A phenylalanine just ahead of the glycine-rich tail of ThiS was the most conspicuous residue in this binding site. ThiS, here from Mucispirillum, is a small sulfur carrier protein, and the binder was an antibody Fv. All structures and outcomes below were computed, and none was measured.

Target sequence: MNVKINGENHTFNDNITLENIIKELNITINSIVAEVNGQVITKEKFSNTVIKDNDVIELIKFVGGG

Starting antibody: VH: EVQLVESGGGLVQPGGSLRLSCAASGFTFDDYFMSWVRQAPGKGLEWVSLIRNRGNRIYYADSVKGRFTISRDNSKNTLYLQMNSLRAEDTAVYYCARFGVLDSSAVFDVWGQGTLVTVSS VL: DIQMTQSPSSLSASVGDRVTITCQASQDIDTLLNWYQQKPGKAPKLLIYDAGKLHTGVPSRFSGSGSGTDFTFTISSLQPEDIATYYCQQYRKYPLTFGQGTKVEIK

Numbering runs sequentially along each chain, without an antibody numbering scheme. At the start, the heavy chain covered that phenylalanine, target Phe62, along with Val33 and Ile60, and formed salt bridges to target Glu58 and Lys43. The light chain lay along target Gln39, Val40, Thr42 and Lys45. Each mutant was built from, and compared with, the best design so far, called the working design.

## Mutant 1: heavy-chain 32

Taken alone, heavy-chain Tyr32→Phe was predicted to bind about as tightly as the starting design. In CDR-H1, the tyrosine had rested against target Phe62 and Gly64 and hydrogen-bonded to the Val63 backbone. Phenylalanine lacks the hydroxyl, but the mutant could not be placed reliably enough to read its contacts. Tyrosine stayed.

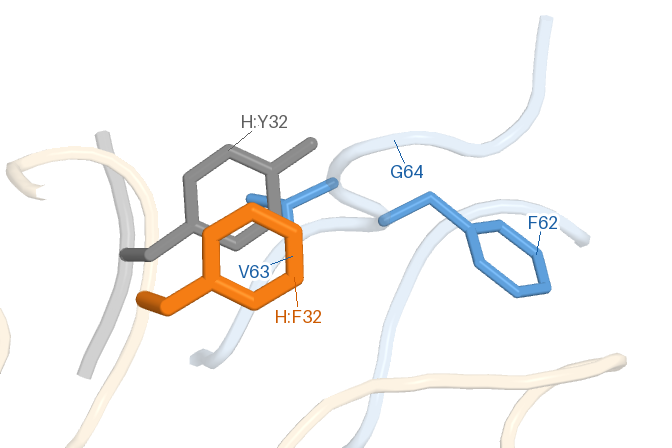
Heavy-chain Tyr32→Phe near target Phe62, Val63 and Gly64, with the old side chain gray, the new one orange and the target blue. Only one of the repeated predictions is pictured each time, with dashes for its possible hydrogen bonds; some don't hold up in repeat predictions, and the text doesn't count them.

## Mutant 2: heavy-chain 104

The predicted consequence of heavy-chain Ser104→Tyr was stronger binding. This CDR-H3 serine had hydrogen-bonded to the backbone of target Ile29, Asn30 and Ile32. Tyrosine kept only the Asn30 bond but lay against Asn30, Ser31, Ile32, Lys43 and Phe46. The added surface probably outweighed the lost bonds, including one from heavy-chain Arg52 to target Asn6. This became the working design.

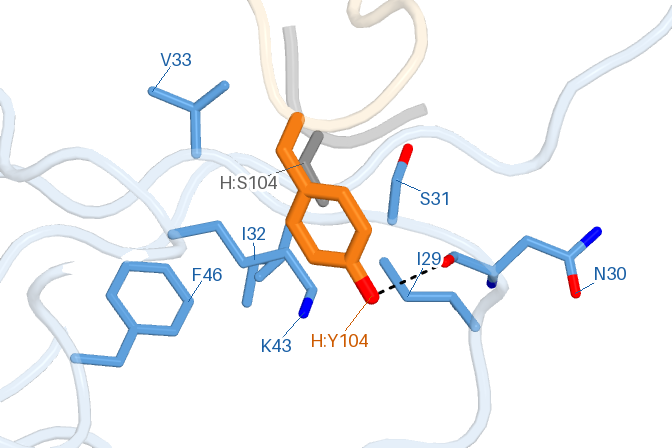
Heavy-chain Ser104→Tyr with target Ile29 through Val33, Lys43 and Phe46.

## Mutant 3: light-chain 92

Carrying light-chain Arg92→His, the antibody was expected to attach with much the same firmness. In CDR-L3, histidine traded arginine's hydrogen bond to target Gln39 for packing, while the bonds to the Val40 backbone persisted. Pairing between backbones can survive many side-chain changes, which may explain the tolerance. The substitution was not kept.

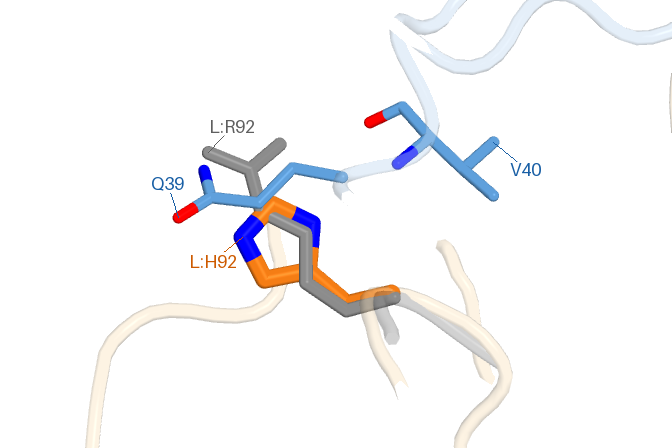
Light-chain Arg92→His beside target Gln39 and Val40.

## Mutant 4: heavy-chain 57 and 106, light-chain 30 and 92

Heavy-chain Arg57→Thr/Ala106→Leu with light-chain Asp30→Glu/Arg92→Tyr was flagged as probably tighter than the working design in the prediction. Heavy-chain Thr57 replaced a salt bridge to target Glu58 with a hydrogen bond and packing. Heavy-chain Leu106 reached the nonpolar target residues Val33 and Ile60, where alanine had only grazed Val33. Light-chain Glu30 kept the salt bridge to target Lys45 but left Thr42. Light-chain Tyr92 both hydrogen-bonded to and leaned on target Gln39, retaining the backbone pairing with Val40.

The pose also shifted. Heavy-chain Asp31 and Tyr32 settled against target Val63, heavy-chain Arg52 regained target Asn6, and heavy-chain Tyr104 left target Ile32 and Lys43. No single substitution could be credited, and all four were carried forward.

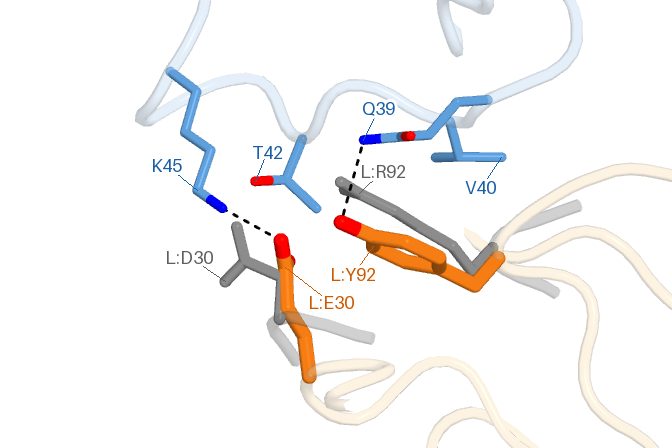
Light-chain Asp30→Glu/Arg92→Tyr with target Gln39, Val40, Thr42 and Lys45.

## Mutant 5: heavy-chain 53

In the heavy-chain Asn53→Asp mutant, predicted recognition of ThiS improved. Neither residue at this CDR-H2 position made a lasting target contact, and heavy-chain Tyr59 lost its packing on target Gly38. The contacts did not explain the gain, but Asp53 joined the working design.

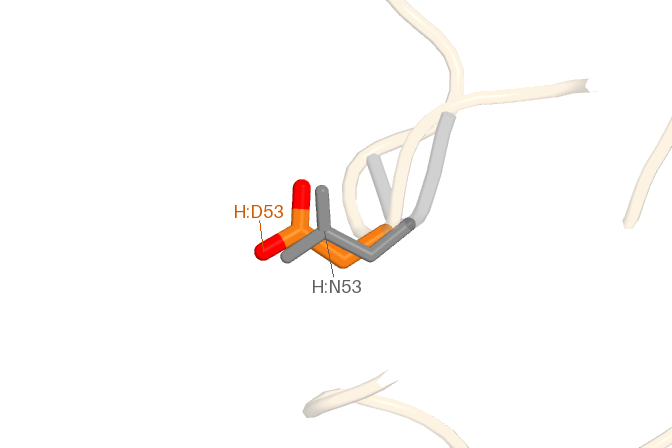
Heavy-chain Asn53→Asp, with no target residue close enough to draw.

## Mutant 6: heavy-chain 31, 33 and 57, light-chain 92

Taken together, heavy-chain Asp31→Ser/Phe33→Trp/Thr57→Gly and light-chain Tyr92→Pro were predicted to bind far less tightly. The original residues had touched target Val63, Ile60, Glu58 and Gln39, respectively, and the mutant had no dependable pose. Proline lacks an amide hydrogen and constrains the backbone, so it may have disrupted the pairing with target Val40, although any of the four could have contributed. All were discarded.

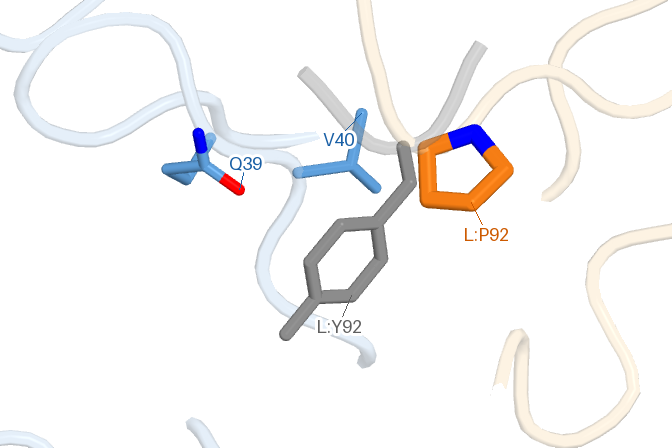
Light-chain Tyr92→Pro beside target Gln39 and Val40.

## Mutant 7: light-chain 91

The computed consequence of light-chain Tyr91→Phe was preserved binding. Both rings only brushed target Val40, suggesting that the hydroxyl added little. The working design was unchanged.

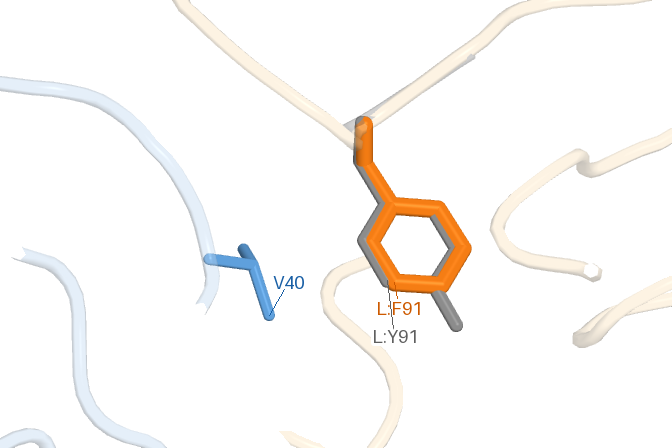
Light-chain Tyr91→Phe near target Val40.

## Mutant 8: light-chain 32

Carrying light-chain Leu32→Tyr, the antibody was predicted to attach less firmly. Both CDR-L1 side chains sat against target Val40 and Thr42, and heavy-chain Asn56 even gained contact with target Gly7. The contacts gave no clear cause, though a large, rigid ring may fit here less comfortably than leucine. Leucine was retained.

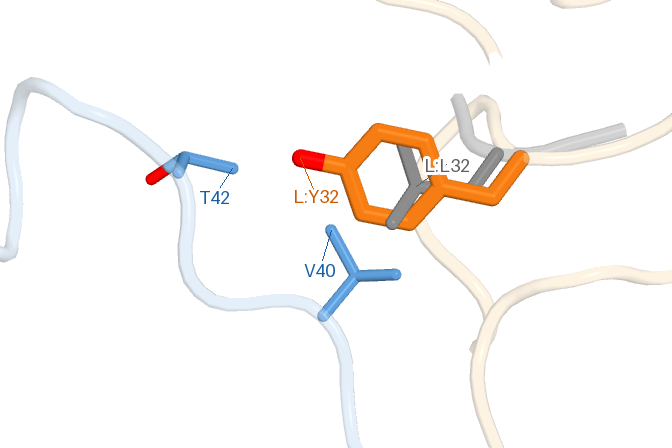
Light-chain Leu32→Tyr against target Val40 and Thr42.

## Mutant 9: light-chain 52

Light-chain Gly52→Ser was flagged as probably indistinguishable from the working design in predicted binding. Neither CDR-L2 residue engaged the target consistently, and glycine stayed.

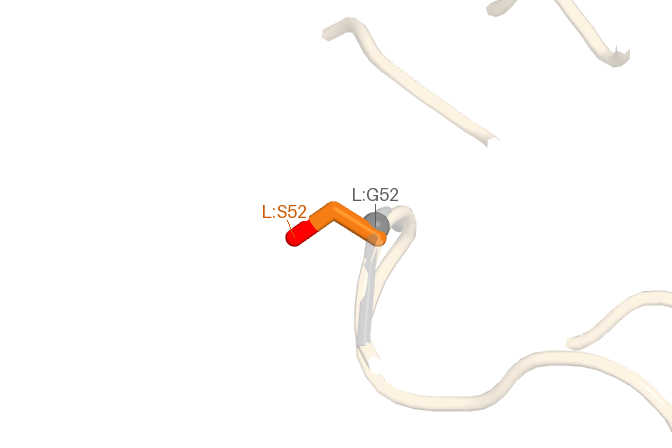
Light-chain Gly52→Ser, with no target residue within drawing range.

## Mutant 10: heavy-chain 28, 52 and 102, light-chain 91

With heavy-chain Thr28→Tyr/Arg52→Leu/Leu102→Tyr and light-chain Tyr91→Trp, modelled recognition about equalled that of the working design. Heavy-chain Arg52 had formed a salt bridge with target Glu58 and hydrogen bonds to Asn6 and the Leu59 backbone, whereas leucine merely touched Glu58. Heavy-chain Arg54, however, left target Glu8 for Glu58 and Asn6, perhaps compensating. Neither new tyrosine held a target contact, while light-chain Trp91 packed against target Val40. None was adopted.

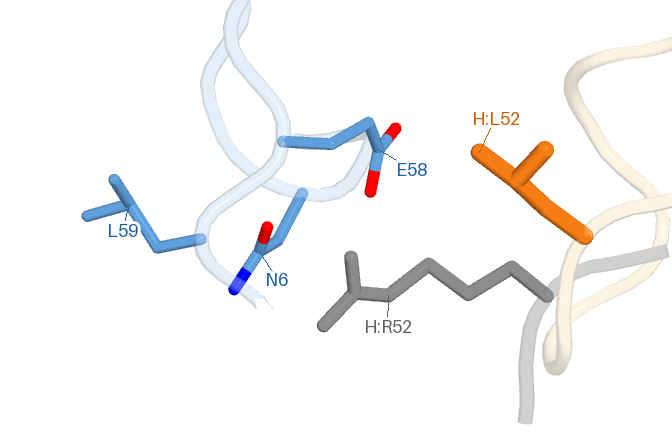
Heavy-chain Arg52→Leu with target Asn6, Glu58 and Leu59.

## Mutant 11: light-chain 94

On its own, light-chain Tyr94→Leu appeared in the model to bind as tightly as the working design. Leucine lost the hydrogen bond and packing with target Glu35 but kept the packing and backbone pairing with Gly38. A new hydrogen bond from heavy-chain Tyr59 to target Glu58 may have offset the loss. Tyrosine remained.

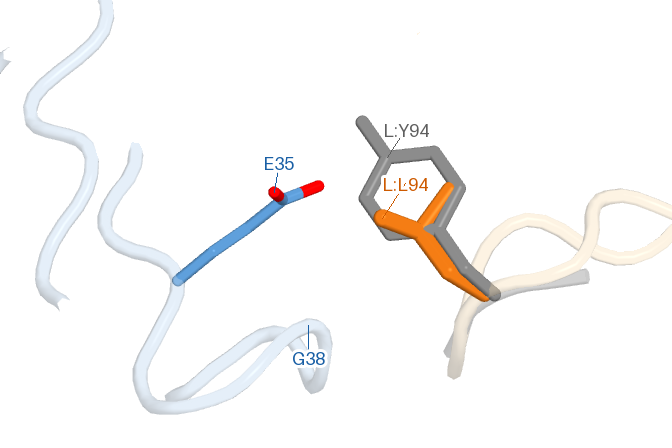
Light-chain Tyr94→Leu near target Glu35 and Gly38.

## Mutant 12: heavy-chain 33, 53 and 56, light-chain 92

The predicted consequence of heavy-chain Phe33→Asp/Asp53→Ser/Asn56→Gly with light-chain Tyr92→Arg was weaker binding. In the heavy chain, Asp33 scarcely reached target Ile60, which phenylalanine had covered, Gly56 lost the bond to the target Asn6 backbone, and Ser53 remained out of steady contact. Heavy-chain Arg52 left target Asn6 and Leu59, gaining Glu35 and Ile60. Light-chain Arg92 lost the hydrogen bond to target Gln39 and brought positive charge near Lys45. Lost nonpolar contact and repulsion were plausible causes but could not be separated. The set was dropped.

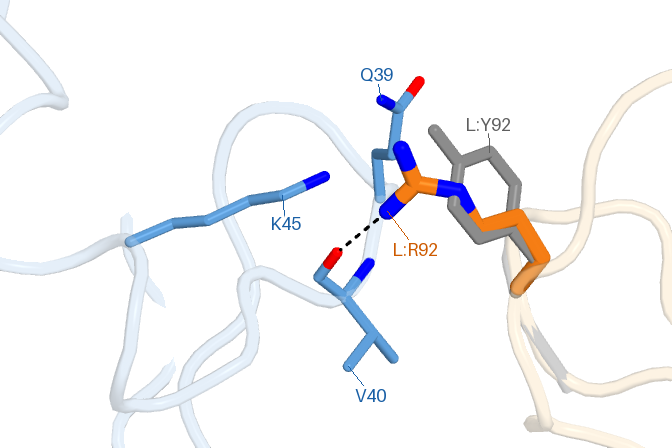
Light-chain Tyr92→Arg with target Gln39, Val40 and Lys45.

## Mutant 13: heavy-chain 104

Carrying heavy-chain Tyr104→Trp, the antibody was expected to hold on about as firmly. Tryptophan gave up the hydrogen bond to the target Asn30 backbone but still lay against Asn30 and also reached Phe62. Bulk may have mattered more here than that bond. Tyrosine was kept.

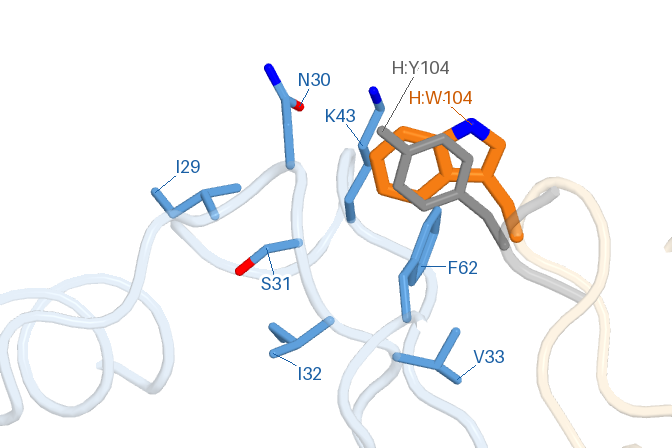
Heavy-chain Tyr104→Trp with target Ile29 through Val33, Lys43 and Phe62.

## Mutant 14: heavy-chain 102

Heavy-chain Leu102→Phe was flagged as probably no different in predicted binding. The CDR-H3 leucine had only skimmed target Phe62, and the new ring found no steady partner. It was not carried forward.

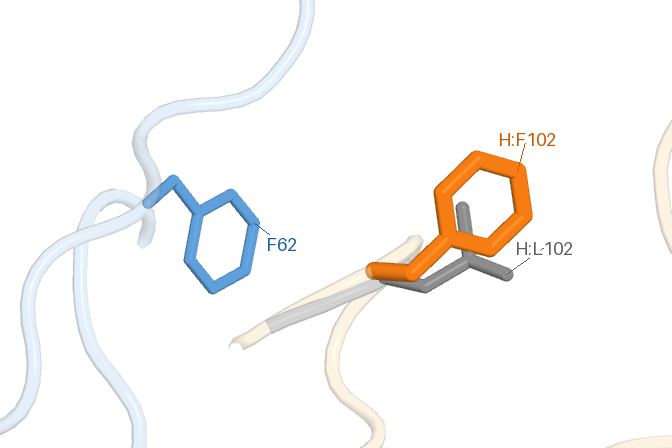
Heavy-chain Leu102→Phe near target Phe62.

## Mutant 15: heavy-chain 32, 59, 103 and 104

In the heavy-chain Tyr32→Trp/Tyr59→Phe/Asp103→Ala/Tyr104→Arg mutant, predicted recognition was essentially unchanged. Trp32 still rested on target Val63, while Phe59 and Ala103 shed contacts that had been marginal. Arg104 exchanged target Asn30 for a hydrogen bond to the Ile29 backbone and packing against Lys43, so a long side chain seemed able to stand in for a ring. The working design stood.

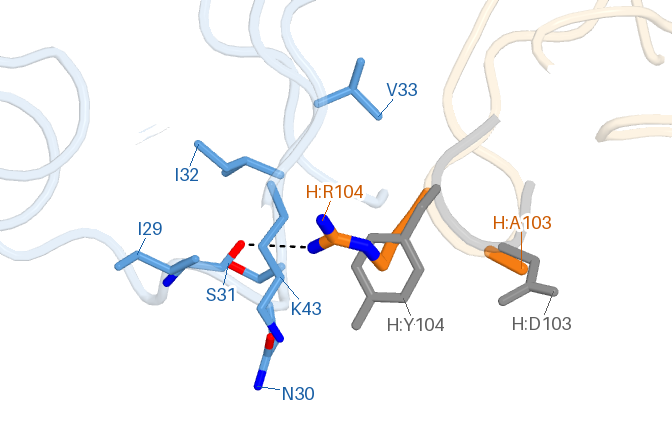
Heavy-chain Asp103→Ala/Tyr104→Arg with target Ile29 through Val33 and Lys43.

## Mutant 16: heavy-chain 106

Taken alone, heavy-chain Leu106→Gly was predicted to bind about as tightly as the working design. Packing against target Val33 and Ile60 vanished, as did some contacts elsewhere, but heavy-chain Tyr32 gained a hydrogen bond to the target Gly64 backbone and heavy-chain Val101 paired with the backbone of target Val63. This rearrangement may have compensated. Leucine stayed, though it appeared dispensable.

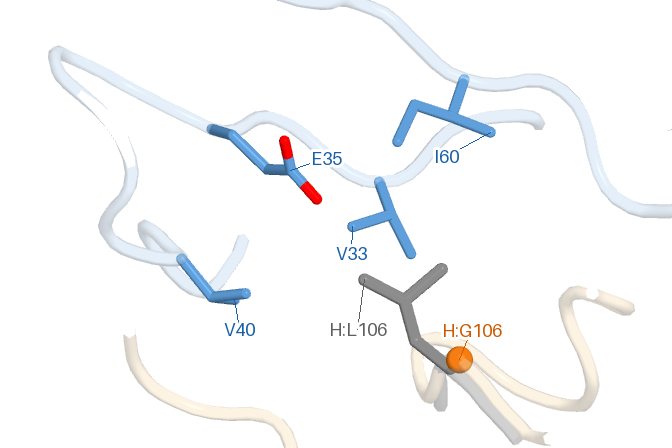
Heavy-chain Leu106→Gly with target Val33, Glu35, Val40 and Ile60.

## Mutant 17: heavy-chain 102

The modelled consequence of heavy-chain Leu102→Ile was preserved binding. Isoleucine lost leucine's faint contact with target Phe62, again suggesting that this side chain contributed little. It was not adopted.

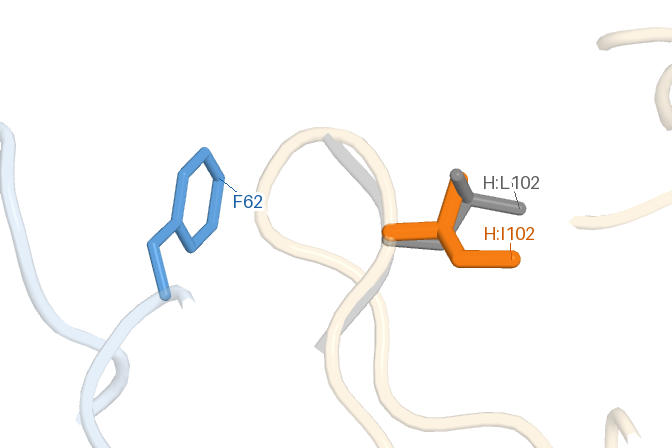
Heavy-chain Leu102→Ile near target Phe62.

## Mutant 18: light-chain 30

Carrying light-chain Glu30→Trp, the antibody was predicted to attach less firmly. Tryptophan lay against target Lys45 but could not form glutamate's salt bridge, and light-chain Leu32 lost contact with target Thr42. Packing was apparently a poor replacement for charge pairing. Glutamate was retained.

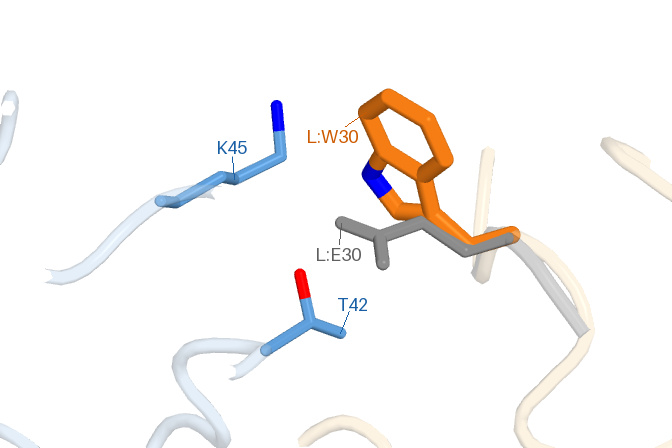
Light-chain Glu30→Trp beside target Thr42 and Lys45.

## The resulting design

The best design was mutant 5, which combined heavy-chain Asn53→Asp/Arg57→Thr/Ser104→Tyr/Ala106→Leu with light-chain Asp30→Glu/Arg92→Tyr. It was predicted to bind far better than the starting antibody, and its interface was modelled with confidence.

Final antibody: VH: EVQLVESGGGLVQPGGSLRLSCAASGFTFDDYFMSWVRQAPGKGLEWVSLIRDRGNTIYYADSVKGRFTISRDNSKNTLYLQMNSLRAEDTAVYYCARFGVLDYSLVFDVWGQGTLVTVSS VL: DIQMTQSPSSLSASVGDRVTITCQASQDIETLLNWYQQKPGKAPKLLIYDAGKLHTGVPSRFSGSGSGTDFTFTISSLQPEDIATYYCQQYYKYPLTFGQGTKVEIK

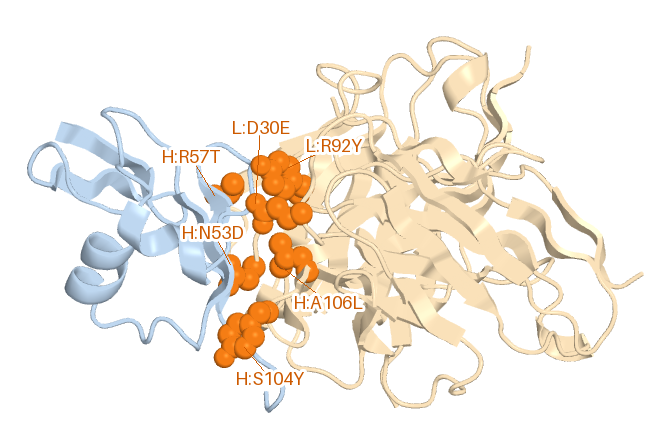
The final complex, with the target pale blue, the antibody pale orange and side chains that differ from the start as orange spheres.

## What ThiS asked of a binder

The predictions favored nonpolar cover for target Val33, Ile60 and Phe62, supplied by heavy-chain Phe33 and Val101 with optional help from Leu106. They also favored a large side chain at heavy-chain 104, beside target Asn30. Around target Asn6, Glu8 and Glu58, the CDR-H2 loop offered arginines and hydrogen-bonding groups, with some apparent redundancy. Aspartate was preferred to asparagine at heavy-chain 53 for reasons the contacts did not reveal.

In the light chain, the predictions favored an acid at position 30 facing target Lys45, leucine at 32 against target Val40 and Thr42, and backbone pairing from 92 and 94 to target Val40 and Gly38. Heavy-chain 102 and light-chain 52 and 91 offered no gain with the residues tried.

The clearest things to avoid were tryptophan at light-chain 30 and tyrosine at light-chain 32. Proline at light-chain 92 and aspartate or tryptophan at heavy-chain 33 also warranted caution, although they appeared only in combinations predicted to weaken binding.